Designing a nanobody against a head decoration protein

One lysine stands apart at this site on a Bacteroidales head decoration protein: it sits on a strand, while the residues around it belong to loops. Our binder is a nanobody, numbered sequentially along its chain, as is the target. Structures and outcomes alike are computed here, and no affinity has been measured.

Target sequence: MNNYSTKKEYQYMPFIIRELEDKAGGGSIAMADLDKSVSDSVAPGFFVGRDTKGLYHLLVAAVLFANAAADATSYQVKKNSQFKVGQFVTSGDVVGVKAYAITAIDRSNPQYDVITVGTSLGKALSEGKTLHQVKAEDAAGGKSELLYAPYGVAKNEIDLTKSHAETGISLRGSYNVANMAYGAPKVFRDALPMMRFED

Starting nanobody: EVQLVESGGGVVQPGGSLRLSCVASRISSTVLSWAWYRQTPGNQRDWLATISRRGSTSYADSVKGRFTVSRDNAKNTVYLQMNSLRPEDTALYYCRDDDDDYWGQGTLVTVSS

In silico complex, binder last:
């Protein structure tokens, strides 16, 4: 008998429209990338990068909760992103955005977190655009580099109360960006041409 | 070169209406998301409205209920319908390709008796 119950509301909306390929056996996400003081879990649909040693990492990103002016130094993002103070942040969703270090994160508001940088990222950023972590400061704009090469998208929630973090990793298919809790930064999507991200 | 051109600005009495248009030319694809801003002398550009590729809209509180943004993807055009205009709506109005950071030159709206 079919087990479909369309009346149940799962904590996470399905983001995979159609999967054509995943990584056999999934992968383990480096625990150093994950901060359980932010939340006990990381939602499914985060991007996974792979370092030069073949280890898997969470690619830190967040969706803007509200518009940010071109001279803004504080950015409201949807709750529970994995950003940390000291990381460098930018947006690849608008041409020419600069990258600067996060100087503070205020998680006290129940609707959003506030990320503060010492110098404005230099472009107006509309609600729904994404911020993502980069390797270093970029005062010129448009020259930021990612910490890890994008590899795929995690299929499963990560339970941060455990000693290691395992997930399926989707590599090819189509995906609904509106249901991805951390969004889909353009620079991540551009690096993954076998994955179609639908807005 | 990509070019955004606003039109539809002019002089209107308080309580009146105007419809602004902005067309993108010399572009091979549809603008993904559009925004409208306005600017008065000596001030930063104020965000007014955004419309996504799929038509989802958001508005600044100052214009909500009076202004409506819409788009025609076949014409690569965005519109701003402005109703119940007030003297404080007097400004230079800009459209923006919100992803590629292109701006038009602006169209002037003057609300005066």
């Amino acid at each position: 008998m079919n087990n479909y119950s369309t009346k149940k509301e799962y904590q996470y909306m399905p983001f995979i429209i159609r999967e054509l390929e995943d990584k056999a056996g999934g992968g383990s996400i480096a625990m150093a990338d994950l901060d359980k003081s932010v939340s006990d879990s990381v939602a499914p649909g985060f991007f996974v990068g792979r370092d030069t040693k073949g280890l898997y990492h969470l690619l830190v990103a967040a969706v803007l909760f509200a518009n940010a002016a071109a001279d803004a130094t504080s950015y409201q993002v949807k709750k529970n992103s994995q950003f940390k103070v000291g990381q460098f942040v930018t947006s690849g969703d608008v041409v020419g955005v600069k990258a600067y270090a996060i100087t503070a994160i205020d998680r006290s508001n129940p609707q959003y977190d506030v990320i503060t940088v010492g110098t404005s990222l230099g472009k107006a950023l509309s609600e729904g655009k994404t911020l993502h972590q980069v390797k270093a400061e970029d005062a010129a704009g448009g020259k930021s580099e990612l910490l890890y090469a994008p590899y795929g998208v995690a299929k499963n929630e990560i339970d941060l109360t455990k000693s290691h973090a395992e997930t399926g990793i989707s590599l090819r298919g189509s995906y609904n960006v509106a249901n991805m809790a951390y969004g889909a930064p353009k620079v991540f999507r551009d690096a993954l041409p076998m994955m179609r991200f639908e807005d | 070169e990509v070019q955004l051109v606003e039109s539809g600005g002019g002089v209107v009495q308080p309580g009146g209406s105007l419809r602004l248009s902005c067309v993108a030319s010399r572009i091979s694809s549809t603008v993904l998301s559009w925004a409208w801003y306005r600017q008065t002398p000596g001030n930063q550009r104020d965000w007014l409205a955004t419309i996504s590729r799929r038509g989802s809209t958001s508005y600044a509180d100052s214009v909500k209920g009076r202004f409506t943004v819409s788009r025609d993807n076949a014409k690569n055009t965005v519109y701003l319908q402005m109703n119940s205009l007030r003297p404080e709506d007097t400004a230079l109005y800009y459209c923006r390709d919100d992803d590629d950071d292109y701006w038009g030159q602006g169209t002037l709206v003057t609300v005066s008796s």

That lysine is the target's K129, and it begins in a salt bridge with the binder's D99 in CDR3. Nearby, binder D98 hydrogen bonds to target S126, and binder D101 pairs with target K123. The framework's Y37 and W47 rest against target A124 and N67, respectively. Each trial changes the parent, meaning the best design so far.

1. Would you expect D98Q to destabilise the modelled complex? Yes, it is predicted to be greatly destabilised. Glutamine can still hydrogen bond, but it is longer than aspartate and uncharged. The variant has no reliable pose, which suggests that this parent depends on the short acid's hold on the target's S126.

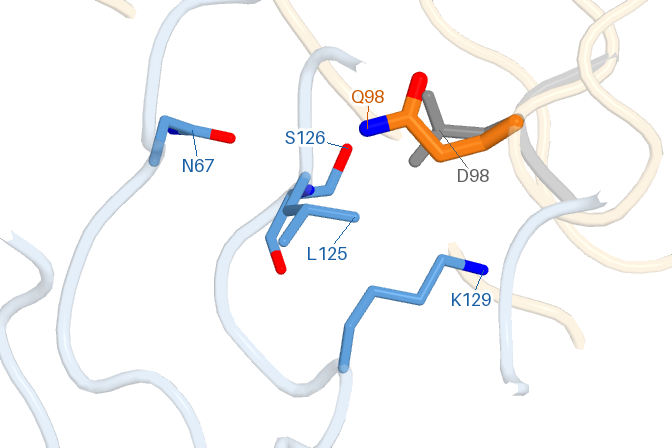
D98Q near target S126 and K129, with the old side chain gray, the new one orange and target residues blue. These views use one predicted model apiece and draw its polar contacts as dashes; the description keeps to bonds found in a majority of the models.

2. With R54S, S58V and D99N, is the binder predicted to become less sticky? Yes, far less, and its placement becomes uncertain. In CDR2, R54 hydrogen bonds to the backbone of target D199, and S58 grazes target E127. Serine lacks arginine's reach, valine lacks a hydroxyl, and N99 cannot form a salt bridge with K129. Any of these could contribute.

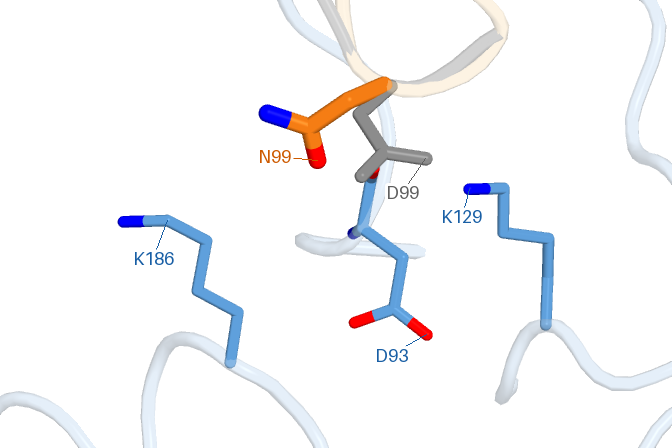
D99N on the parent's pose, with target D93, K129 and K186.

3. True or false: S33D strengthens predicted binding. False; it gets much weaker, with no dependable pose. S33 in CDR1 only brushes the target's K129, so an acid looks a natural partner. But the binder already brings D98 and D99 to this area, and another negative charge may crowd them.

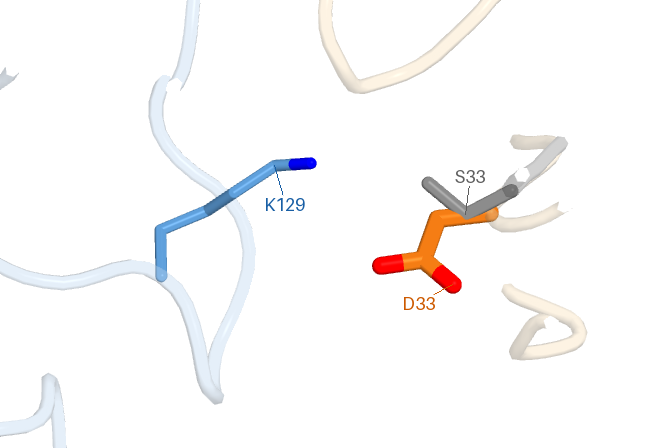
S33D on the parent's pose, beside target K129.

4. Does S33D together with D101T enhance predicted binding? No, it reduces it sharply, again leaving the pose unresolved. D101 lies against the target's V94 and K123, and threonine gives up its salt bridge to that lysine. Since S33D alone does badly in this parent, we cannot tell what T101 costs.

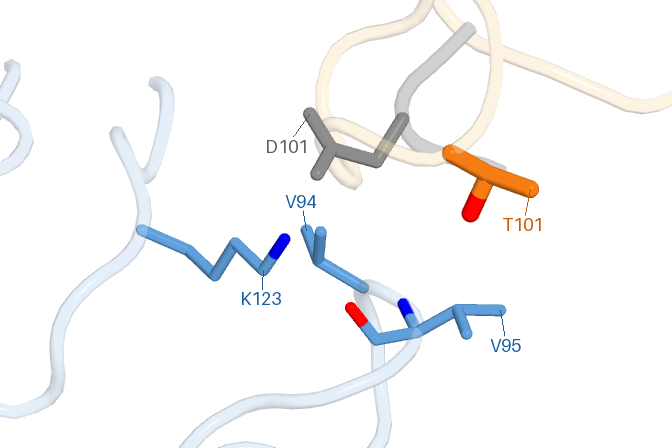
D101T on the parent's pose, with target V94, V95 and K123.

5. Would you expect R54K with D99H to destabilise the modelled complex? Yes, severely, and no convincing arrangement emerges. Lysine keeps the binder's positive charge near target D199, though with fewer hydrogen-bonding options. Histidine replaces the acid facing target K129 with a bulkier ring. The lost charge pair is a plausible cause, but it is not isolated.

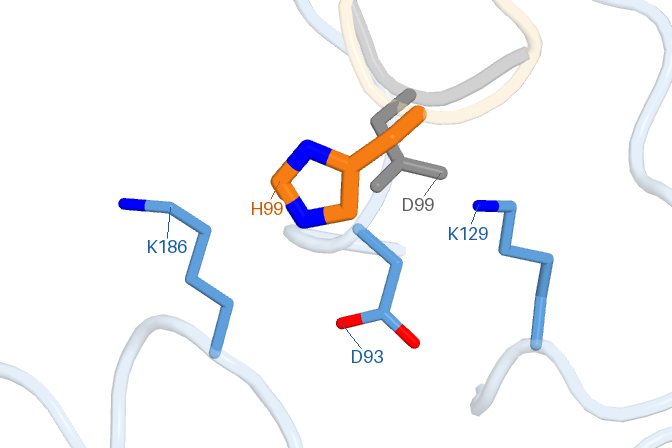
D99H on the parent's pose, with target D93, K129 and K186.

6. Do R54P and D98S make the binder less sticky in the prediction? Yes, much less, with no trustworthy pose. Proline constrains CDR2 and cannot donate arginine's hydrogen bond to target D199. Serine is uncharged and may be too short to reach target S126. Either change could be responsible.

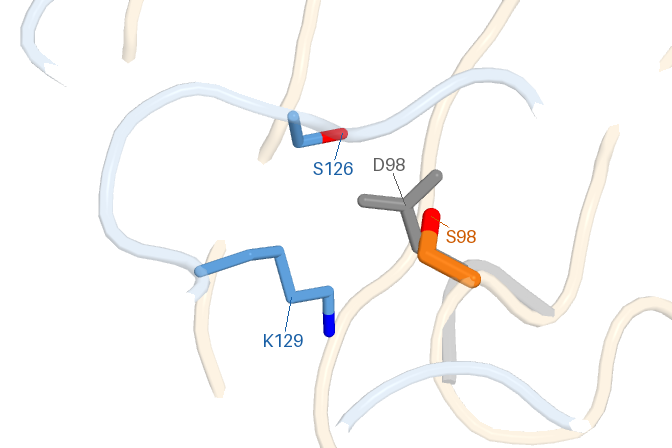
D98S on the parent's pose, with target S126 and K129.

7. True or false: L32N with D100L strengthens predicted binding. True, it improves, and both changes enter the parent. Position 32 in CDR1 has no lasting target contact before or after, and position 100 in CDR3 only skims target V95 either way. Binder D98 gains a backbone hydrogen bond to K129, so the loops may settle differently, but neither change can be credited alone.

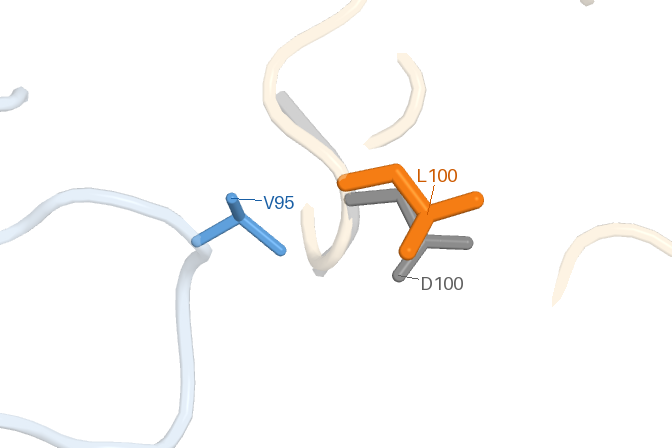
D100L beside target V95.

8. Does D98E with L100S enhance predicted binding? No, it falls steeply and the pose becomes unreliable. Binder D98 now engages both S126 and K129 on the target. Glutamate keeps the charge but carries it farther out, perhaps spoiling the fit. Serine also removes leucine's light touch on target V95, so the cause remains open.

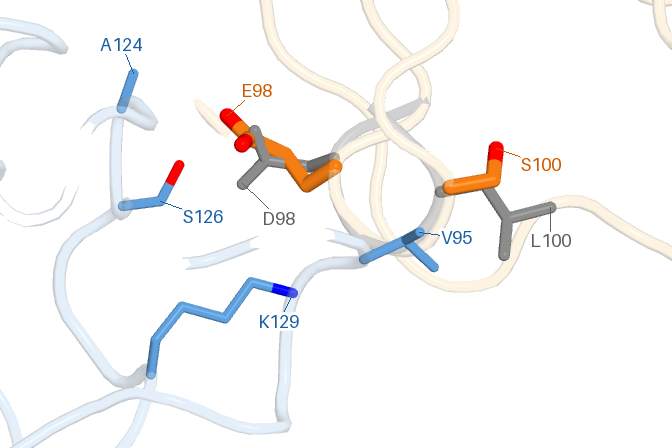
D98E and L100S on the parent's pose, with target V95, A124, S126 and K129.

9. Would you expect S33D, T57A and D98Q together to destabilise the modelled complex? No, it is likely stabilised, and all three are carried forward. The pose shifts. D33 now hydrogen bonds to target S126 and forms a salt bridge with K129, while Q98 leaves those residues and bonds to the backbone of target A124. In CDR2, position 57 goes from no steady contact to a backbone hydrogen bond with target N67. Binder W47 moves from N67 onto the target's A69, A70 and A124, as binder Y37 and R96 lose their contacts with A124. S33D and D98Q each do badly alone, so a reasonable inference is that this patch suits an acid from either position, but not both or neither. T57A and the changes inherited from trial 7 may also matter.

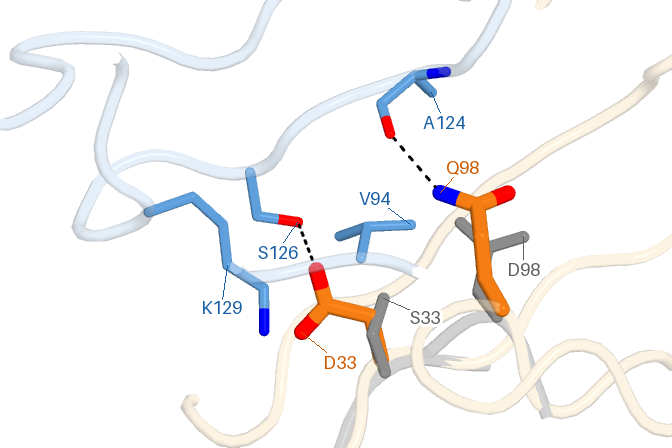
D98Q and S33D, with the old binder laid onto the new pose near target V94, A124, S126 and K129.

10. With S52V and D101T, does the binder become less sticky in the model? Yes, far less, and it finds no clear placement. S52 in CDR2 sits at the edge of target S126, and D101 now leans on target V95. Both replacements branch close to the backbone and may fit poorly, though their effects cannot be separated.

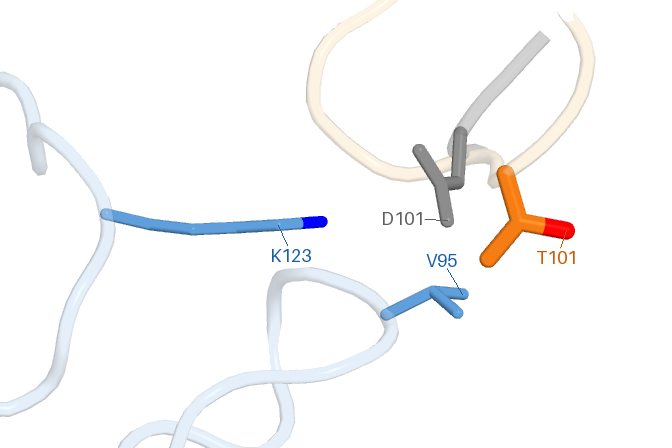
D101T on the parent's pose, with target V95 and K123.

11. True or false: D33P with R53A strengthens predicted binding. False; it gets far weaker, without a credible pose. Proline cannot reproduce D33's bonds to target S126 and K129, and alanine removes the salt bridge between CDR2's R53 and target D199. Losing charge pairs in both loops probably explains the drop, in unknown shares.

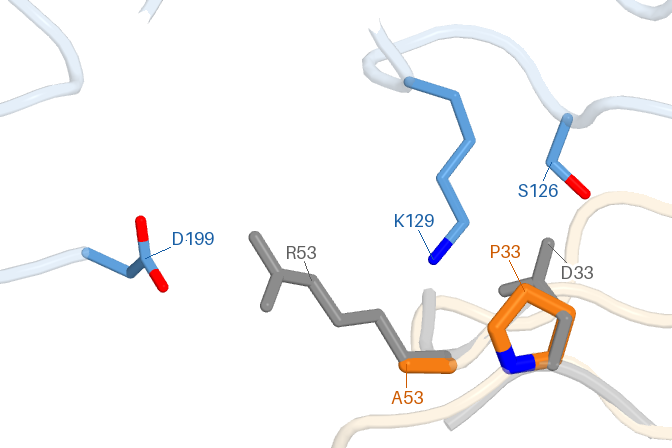
D33P and R53A on the parent's pose, with target S126, K129 and D199.

12. Does S58R with R96A enhance predicted binding? No, it reduces it greatly and leaves the pose in doubt. R96 in CDR3 lies close to the target's like-charged K123, so alanine might seem a relief. However, S58 sits just beside target N67 and A124, where arginine may be too large. R96 could also help shape its own acidic loop.

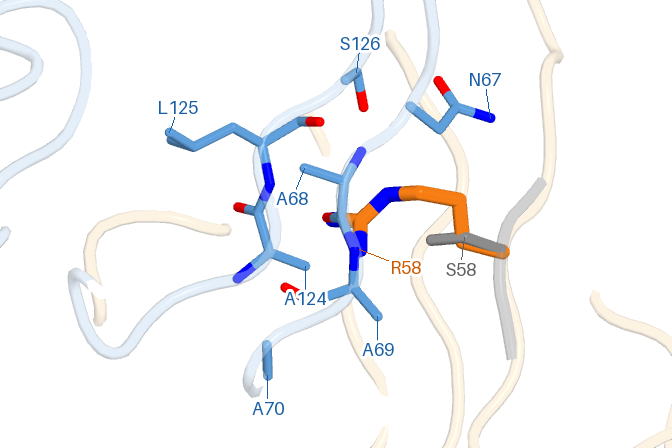
S58R on the parent's pose, near target N67, A69, A70 and A124.

13. Would you expect L100D to destabilise the modelled complex? No, it is likely stabilised, and the restored aspartate stays in the parent. Both side chains merely graze target V95, so the contacts do not explain the gain. This parent does not appear to need the leucine from trial 7.

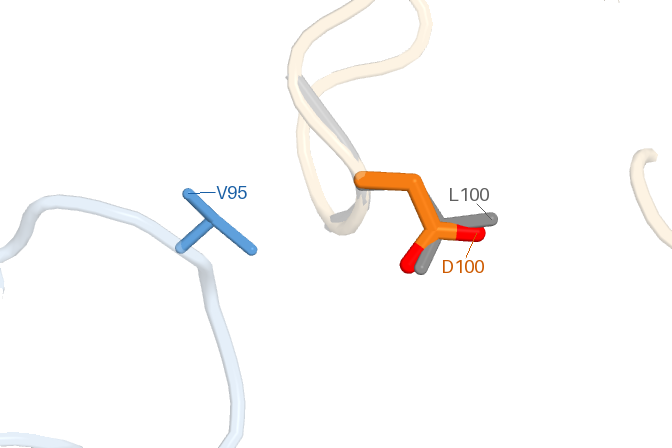
L100D beside target V95.

14. Are V31T and W34M predicted to make the binder less sticky? No, it becomes stickier, and both are kept. Neither CDR1 position holds a steady target contact before or after, but binder Q98 now nestles against target A124. A more polar residue at 31 or a slimmer one at 34 may help indirectly by adjusting the loops.

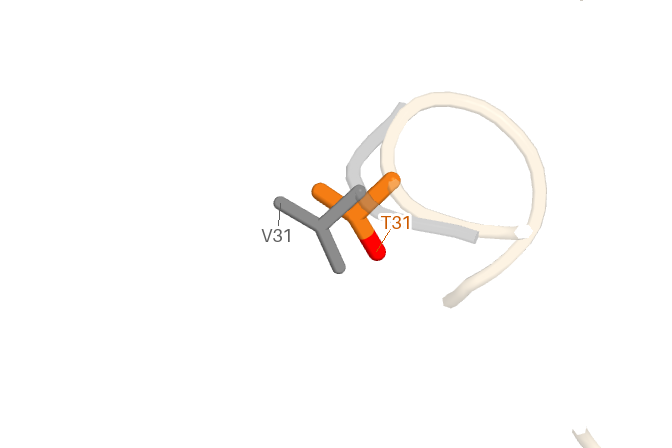
V31T, with no target residue close enough to draw.

15. True or false: D99G strengthens predicted binding. False; it gets much weaker, and the pose is no longer dependable. D99 joins its backbone to that of target V95 and its side chain to target K129. Glycine removes the charge and may loosen the backbone pairing. This single change supports the suspicion from trials 2 and 5 that the aspartate matters.

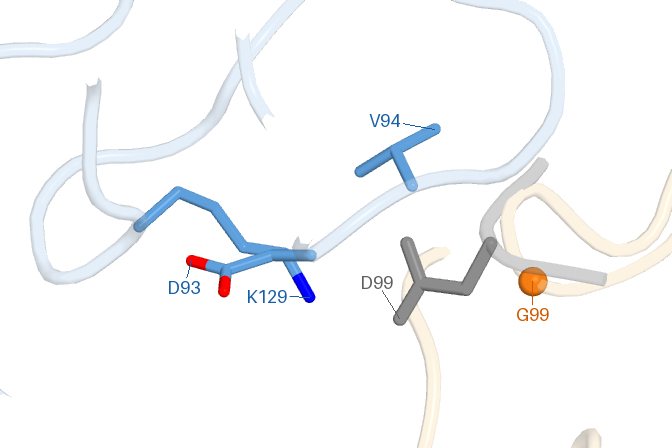
D99G on the parent's pose, with target D93, V94 and K129.

16. Does R54K enhance predicted binding? No, it is about the same, and the parent keeps arginine. Binder R54 no longer holds target D199, and lysine makes no steady contact either. That probably explains the tolerance, though it says little about the starting pose.

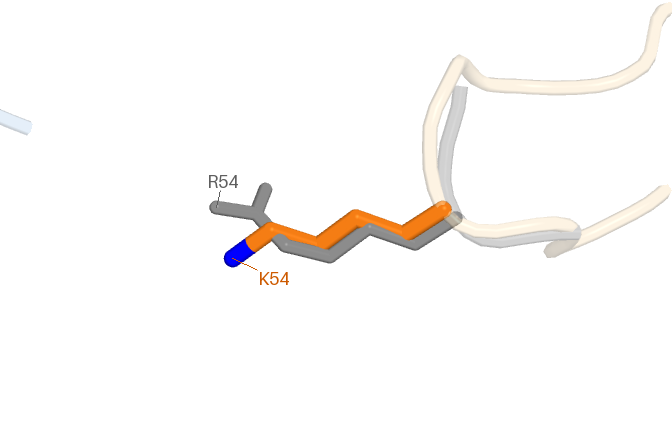
R54K, with no target residue near enough to show.

17. Would you expect S28T to destabilise the modelled complex? No, stability likely stays much the same, and the parent is retained. Neither residue at this CDR1 position engages the target, so the extra methyl group seems to have little to affect.

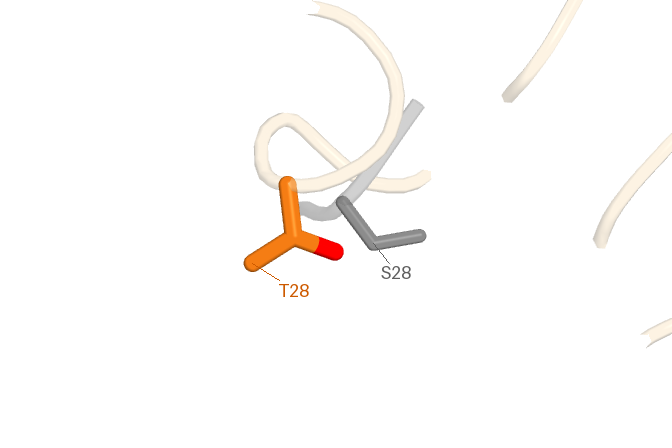
S28T, with no target residue within drawing range.

The best design comes from trial 14 and carries V31T, L32N, S33D, W34M, T57A and D98Q. It is predicted to bind far better than the start, with a confidently modelled interface.

Final nanobody: EVQLVESGGGVVQPGGSLRLSCVASRISSTTNDMAWYRQTPGNQRDWLATISRRGSASYADSVKGRFTVSRDNAKNTVYLQMNSLRPEDTALYYCRDQDDDYWGQGTLVTVSS

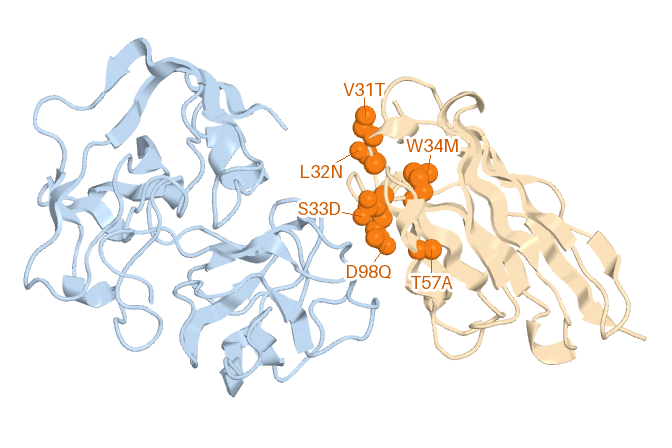
The whole final complex, with the target pale blue, the binder pale orange and side chains that differ from the start as orange spheres.

The predictions favor a binder that meets this target's lysines with well-placed acids. Binder D99 has the clearest support, pairing with K129 while its backbone bonds to V95. Binder D101 pairs with K123 and rests on V95, though it is never changed alone. Aspartate at 33 serves the target's S126, in combination with a neutral glutamine at 98 that bonds to the backbone around K123 and A124. The aromatic W47 covers the target's A69, A70 and A124, and the small, polar S56 hydrogen bonds to N67.

The predictions argue against removing the acid at 99 and against having acids at both 33 and 98, or at neither. Less certainly, they discourage larger side chains at 52 and 58. They also favor keeping these residues as a set, since a change that fares poorly alone can belong to a better design once its neighbours change too.